A binder for this site had to hold on to a surface made mostly of loops, where greasy side chains lie among charges and exposed backbone. Covering the nonpolar parts is favorable, but any polar group covered along with them loses its water and needs a new partner. The target was a phosphoribosyltransferase domain-containing protein from Candidatus Marsarchaeota group 1, and the starting design was a 63-residue minibinder that faced it with two helices.

Target sequence: MTSKQKLIEELNKIGAINIDDSKYDVLPFVDLKRVFTHPHVFGMIVEALLETISPFEFDKIGGIEYSGLPWASIIAYRLNKGLFYLRRSETERNALIGKISPYEKIILVDDVLTTGSFTLKAVDTIKSYNVSLIGVFVILDREEGGSEELKKRGVKTYSLLKLSQLRFYKD

Starting binder: MTTEEQVQLDIRLIERQIRALRRMEAAGDTQSIRYKVIKRYLGAVQEWLAEDEAKLAAERAAQ

Every structure and every effect on binding described here was computed, and none was measured. Each step applied one or two swaps to the parent sequence, meaning the best design up to that point.

## Step 1: L13N/Q17E

On the binder's first helix, Leu13 packed against the target's Ile19, and Gln17 against its Val26. With L13N/Q17E, computed binding went down sharply. No reliable pose emerged, so the new contacts were unknown. Placing an amide and a carboxylate against nonpolar side chains probably cost water without offering hydrogen bonds in return, though either swap could have been responsible.

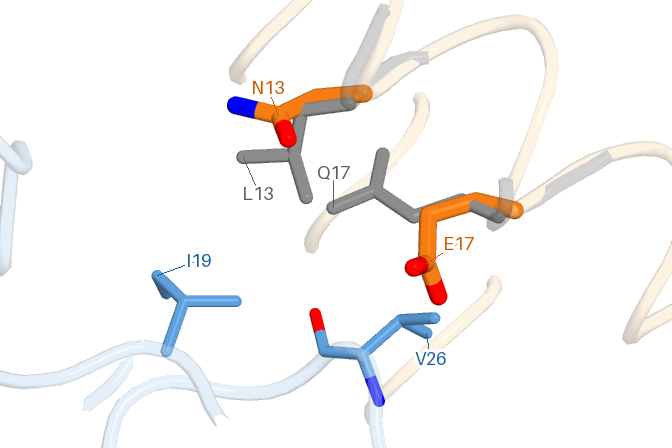
L13N/Q17E overlaid on the parent's pose near the target's Ile19 and Val26, with old side chains gray, new ones orange and target residues blue. Here and below, any dashes link polar atoms that lie close in one sampled model; a bond that most other predictions lack is treated as absent in the text.

## Step 2: L9M/R40Q

Binder Leu9, in the first helix, lay against the target's Phe168. Arg40, in the second, touched the target's Ser164 and held its Glu143 through a salt bridge and a backbone hydrogen bond. L9M/R40Q left computed binding about level, and the parent sequence stayed. Met9 reached the target's Phe168, Tyr169 and Lys170, while Gln40 retained only a hydrogen bond to Glu143. Both swaps may have been harmless, or a gain may have offset a loss.

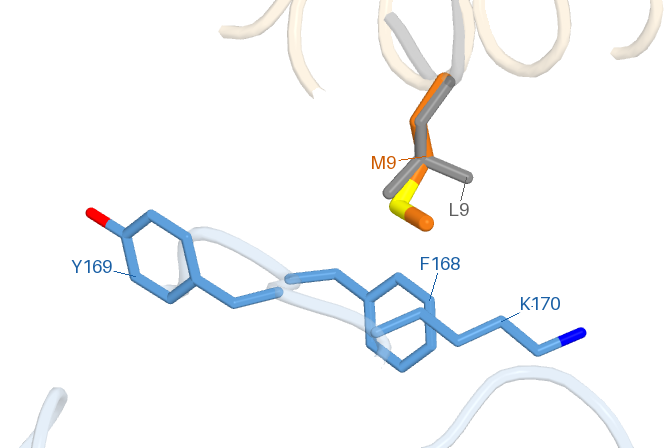
L9M beside the target's Phe168, Tyr169 and Lys170.

## Step 3: I33R/W48P

In the binder's second helix, Ile33 rested on the target's Glu144, and Trp48 covered its stretch from Ser164 to Arg167. The calculation strongly disfavored I33R/W48P and could not place the binder with confidence. Proline was the likelier culprit, since it removes a broad ring and lacks the backbone NH that a helix needs, but the arginine was never tested separately.

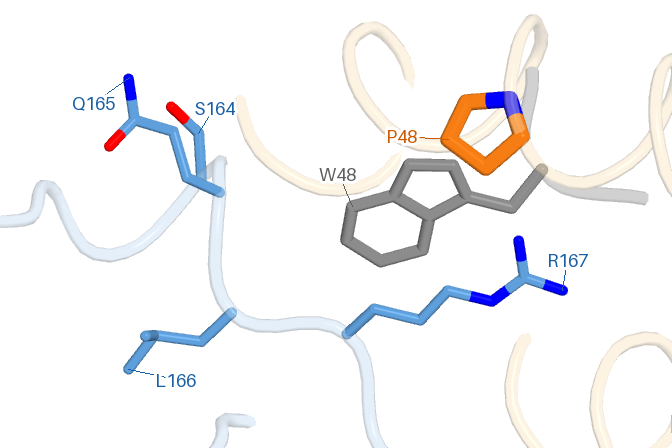
W48P overlaid on the parent's pose, with the target's Ser164 through Arg167.

## Step 4: L13E/R34E

Here the binder's Leu13, which packed on the target's Ile19, was changed along with Arg34, which only grazed the target's Asp25, Val26 and Leu27. L13E/R34E was expected to be a much weaker binder, and its pose was uncertain. A charge against Ile19 would be costly to bury, and Glu34 may also have been repelled by Asp25.

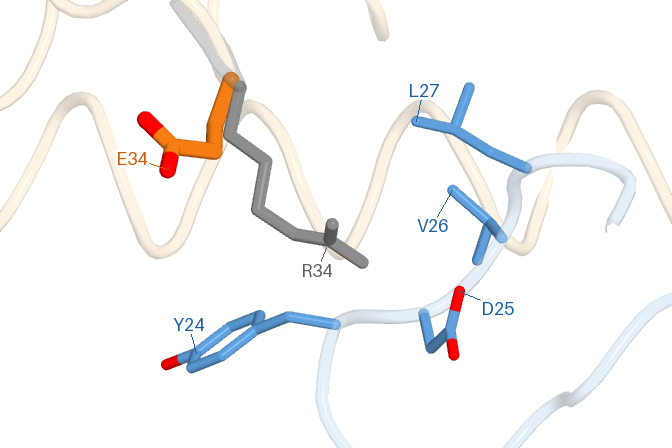
R34E overlaid on the parent's pose, with the target's Tyr24 through Leu27.

## Step 5: D10N/L13G

Binder Asp10 formed a salt bridge with the target's Arg167, one helical turn from the contact between Leu13 and the target's Ile19. Computed binding fell steeply for D10N/L13G, leaving no trustworthy complex to inspect. Glycine offers no side chain and destabilizes helices. Every variant lacking Leu13 had now fared badly, which suggested that its nonpolar bulk mattered, although each carried a second swap.

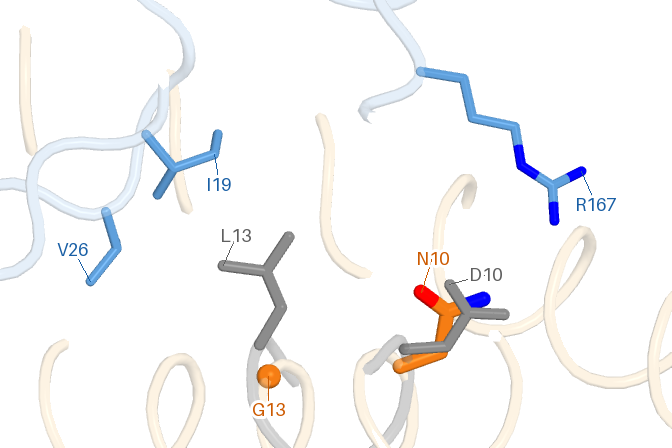
D10N/L13G overlaid on the parent's pose, with the target's Ile19, Val26 and Arg167.

## Step 6: Y41A

From the binder's second helix, Tyr41 packed against the target's Leu27 and Pro28 and hydrogen-bonded to the backbone of its Leu166. Y41A was heavily disfavored by the calculation, with no dependable pose. This lone swap tied the loss to one side chain. Tyrosine apparently suited the site's mixed chemistry, supplying a ring for the nonpolar surface and a hydroxyl for the backbone.

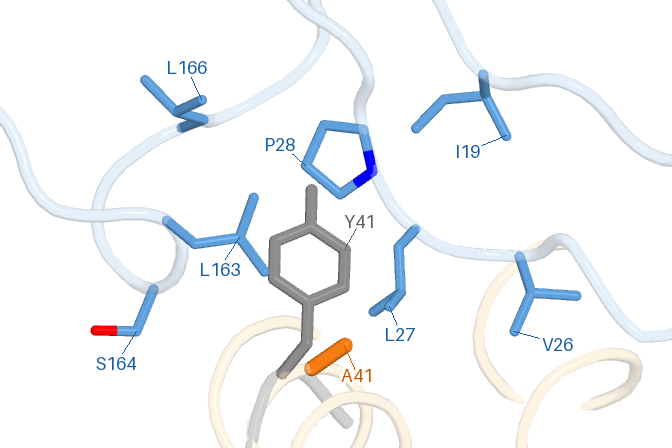
Y41A overlaid on the parent's pose, among target residues including Leu27, Pro28 and Leu166.

## Step 7: E53K

Glu53, late in the binder's second helix, had no steady contact with the target. Reversing its charge with E53K made little difference to computed binding, and the swap was not kept. Lys53 found no lasting partner either, as would be expected of a position facing solvent.

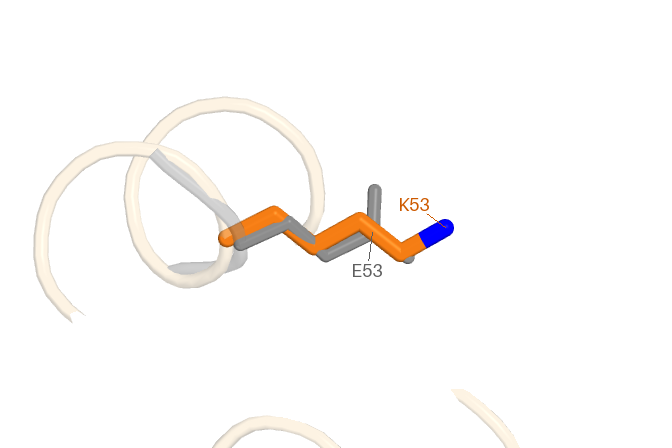
E53K, with no target residue close enough to be drawn.

## Step 8: D10I/D52N

The binder's Asp10 and Asp52 reached from different helices to form salt bridges with the target's Arg167. For D10I/D52N, computed binding dropped a long way and the pose became unreliable. Withdrawing both charges may have left the arginine poorly compensated. Isoleucine, which branches close to the backbone, may also have fitted badly.

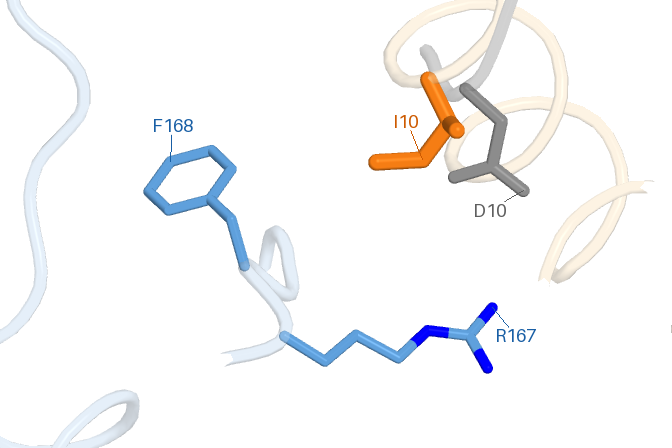
D10I overlaid on the parent's pose, with the target's Arg167 and Phe168.

## Step 9: Q17R/V37T

Binder Gln17 lay on the target's Val26, while Val37, in the second helix, packed on its Leu27 and Glu144. Q17R/V37T was expected to be a weaker binder. Arg17 still touched Val26, hydrogen-bonded to its backbone and gained a salt bridge with the target's Asp21, while Thr37 kept only Leu27. Elsewhere some packing was gained, but the binder's Leu9, Arg40 and Trp48 each lost a contact. The new polar bonds may have come at the expense of the overall fit.

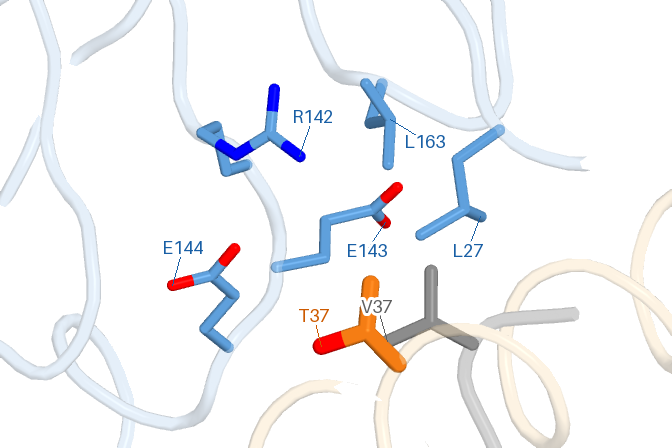
V37T among target residues including Leu27, Glu143 and Glu144.

## Step 10: R16K

Arg16, on the binder's first helix, just brushed the target's Val26. The calculation neither favored nor disfavored R16K, so arginine remained. Lys16 made the same faint contact, and exchanging one long, positive side chain for another presumably altered little.

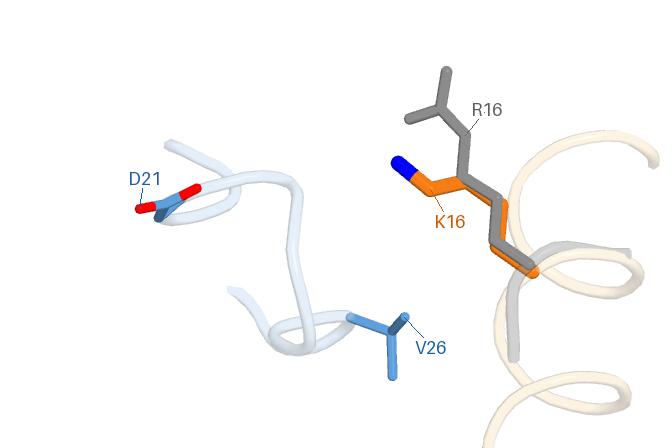
R16K near the target's Asp21 and Val26.

## Step 11: Q17H/Y41W

Binder Gln17 touched the target's Val26, and Tyr41 linked the target's Leu27 and Pro28 to the backbone of Leu166. Q17H/Y41W sent computed binding far down, with no convincing pose. Tryptophan is wider than tyrosine and lacks its hydroxyl, so aromatic character alone may have been insufficient at position 41. The histidine could also have contributed.

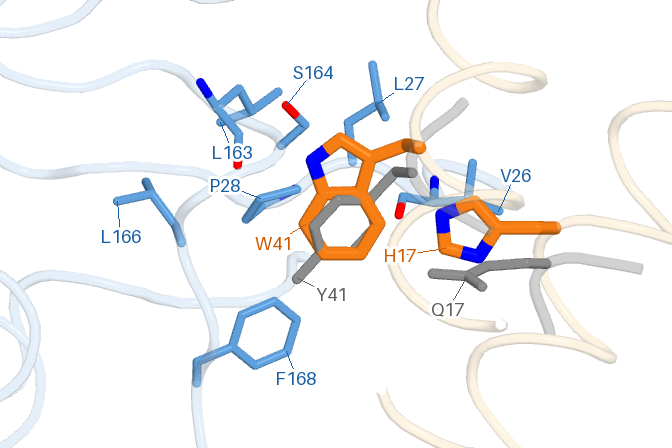
Q17H/Y41W with target residues including Val26, Leu27, Pro28 and Leu166.

## Step 12: D10I/A20H

In the binder's first helix, Asp10 paired with the target's Arg167, and Ala20 made slight contact with its Val26. D10I/A20H was expected to bind much more weakly, and its placement was unresolved. Both variants containing Ile10 had lost heavily, casting suspicion on that residue, but histidine might separately have crowded the loop around Val26.

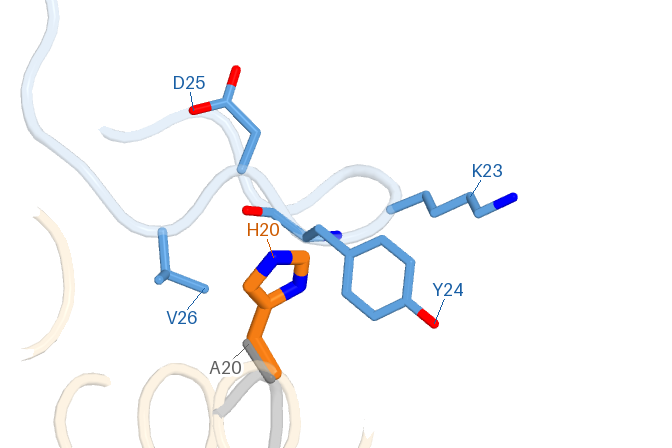
A20H overlaid on the parent's pose, with the target's Lys23 through Val26.

## Step 13: M1R/T3I

At the binder's N-terminus, Met1 lay against the target's Lys170, while Thr3 had no persistent partner. Computed binding held roughly steady with M1R/T3I, and neither swap was carried forward. Arg1 packed on the target's Tyr169 and Asp171, and Ile3 stayed clear. Binder Gln6 picked up Tyr169 and the backbone of Phe168, and Leu9 reached Lys170. These flexible chain ends seemed able to rearrange with little consequence.

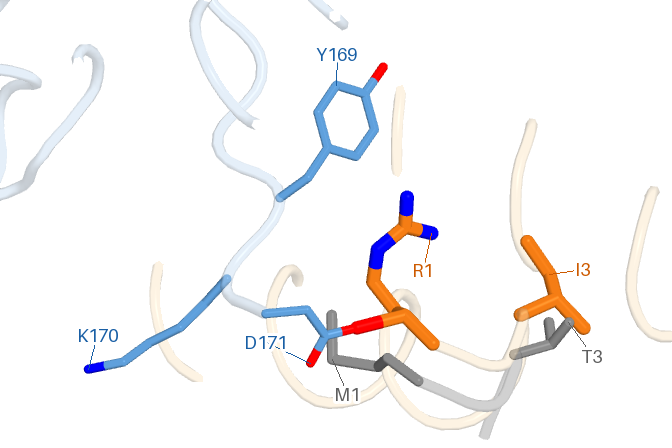
M1R/T3I near the target's Tyr169, Lys170 and Asp171.

## Step 14: V37T/W48F

Binder Val37 packed on the target's Leu27 and Glu144, and Trp48 spanned its Ser164 to Arg167. V37T/W48F was expected to bind about as well as the parent sequence, which was retained. Thr37 kept Leu27 and hydrogen-bonded to the backbone of the target's Glu143, while Phe48 still covered Gln165 to Arg167. Binder Gln6 and Ala44 gained contacts, and Asp10 lost its salt bridge. A smaller ring thus seemed adequate at position 48, and the tolerance of Thr37 pointed toward Arg17, or the combination, as the trouble in step 9.

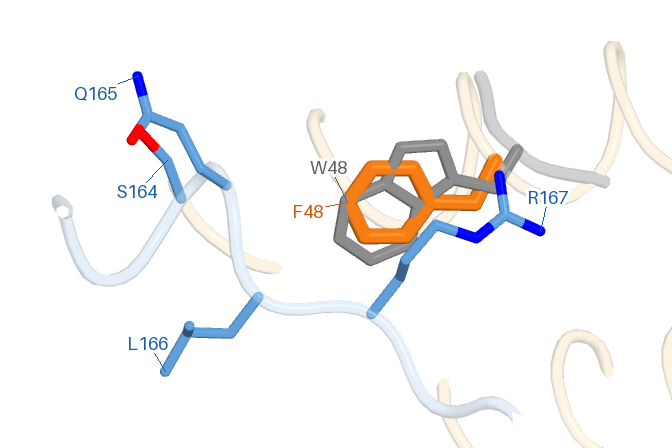
W48F against the target's Ser164 through Arg167.

## Step 15: R34Q/A44G

Two second-helix residues sat at the margin of contact, Arg34 by the target's Asp25 to Leu27 and Ala44 by its Ser164. The calculation disfavored R34Q/A44G. Gln34 merely skimmed the target's Tyr24 and Gly44 stayed near Ser164, while binder Leu13 and Arg16 actually gained packing. The contacts did not explain the decline, though glycine may have loosened the helix, or a positive charge near Asp25 may have been missed.

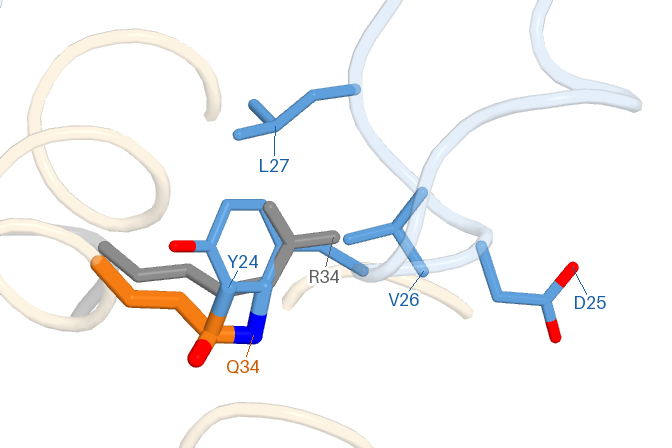
R34Q beside the target's Tyr24 through Leu27.

## Step 16: A20L

The binder's Ala20 sat at the fringe of the target's Val26. With A20L, computed binding was essentially unchanged, and alanine stayed. Leu20 brushed the target's Tyr24 as well as Val26 without settling on either. There seemed to be room for a larger side chain, but little for it to bury.

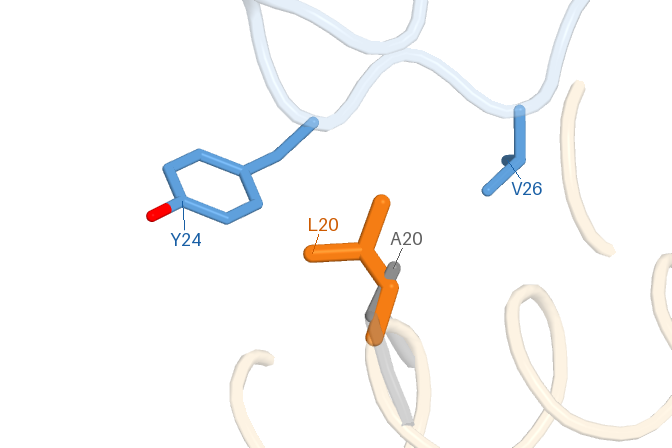
A20L near the target's Tyr24 and Val26.

## Step 17: E5Q/D10L

On the binder's first helix, Glu5 had no stable target contact, and Asp10 was salt-bridged to the target's Arg167. Computed binding went up with E5Q/D10L, which became the parent sequence. Gln5 remained free, and Leu10 only lightly touched the target's Phe168. Nearby, binder Gln6 hydrogen-bonded to the backbone of Phe168 and packed on Tyr169, and Arg12 formed a salt bridge with the target's Asp21.

The Asp10 salt bridge was therefore dispensable here, perhaps because binder Glu51 and Asp52 still served Arg167. Leucine favors helices more than aspartate, asparagine or isoleucine does, and may have seated this one better. Shedding negative charge near an acidic target loop may also have helped, so neither swap could take sole credit.

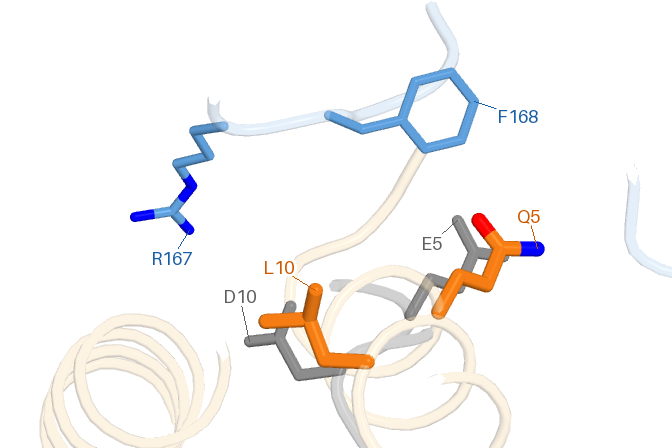
E5Q/D10L with the target's Arg167 and Phe168.

## Step 18: L9F

In the new parent sequence, binder Leu9 packed on the target's Phe168. The calculation favored L9F, and it was kept. Phe9 held on to Phe168 while extending to the target's Ile19 and Asp21, and binder Ala44 came to pack on Ser164. The broad ring probably bridged two separate segments of the target, whereas the methionine of step 2 had spread only along the C-terminal tail.

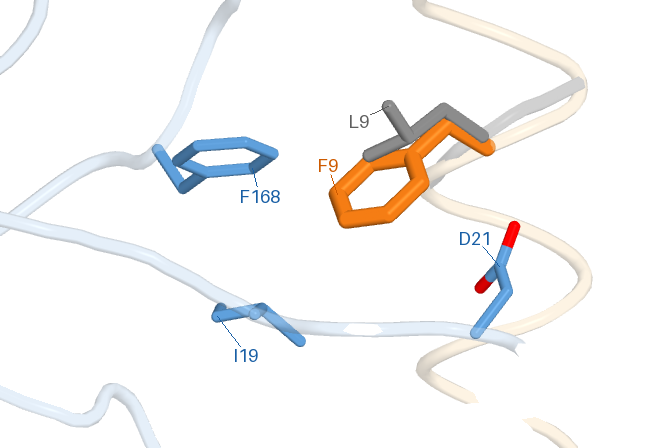
L9F with the target's Ile19, Asp21 and Phe168.

## The resulting design and what the target wants

The best design overall carried E5Q/L9F/D10L. It had a confidently predicted interface and was expected to be a much stronger binder than the starting design.

Final binder: MTTEQQVQFLIRLIERQIRALRRMEAAGDTQSIRYKVIKRYLGAVQEWLAEDEAKLAAERAAQ

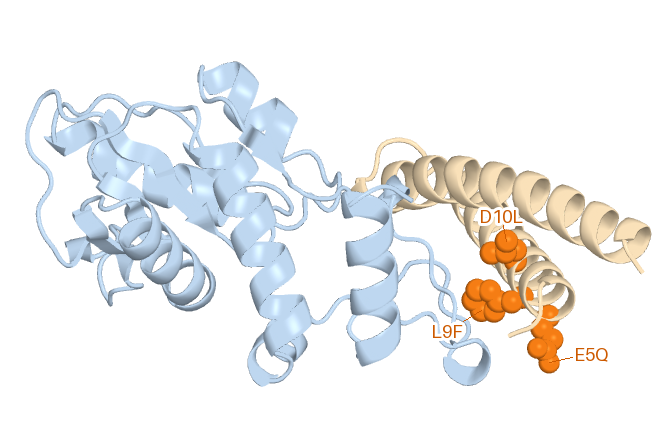
The whole final complex, with the target pale blue, the binder pale orange and the side chains that differ from the start as orange spheres.

The predictions favored a nonpolar center gripped by both helices. The clearest evidence was for binder Tyr41, packing on the target's Leu27 and Pro28 while hydrogen-bonding to the Leu166 backbone, and for Phe9, spanning the target's Ile19 and Phe168. Paired swaps also supported leucine at binder position 13, against Ile19 and Val26, and an aromatic ring at 48, over Gln165 to Arg167. Binder Ile33, Val37 and Ile38 completed the packing, with threonine tolerated at 37.

Around that center, the final model matched the target's polar groups. Binder Glu51 and Asp52 met Arg167, Arg12 and Arg16 met Asp21, and Arg40 met Glu143, while Gln6 and Gln17 bonded to the target's backbone. Individual salt bridges appeared negotiable, and the favored design had leucine in place of aspartate at binder position 10. Swaps at 1, 3 and 53, like R16K and A20L, offered no predicted gain.

The calculations argued against replacing the binder's Tyr41. More tentatively, because the swaps came in pairs, they argued against polar residues or glycine at 13, isoleucine at 10, replacing Gln17 or Arg34, removing both aspartates that faced the target's Arg167, and putting proline or glycine within the contacting helices.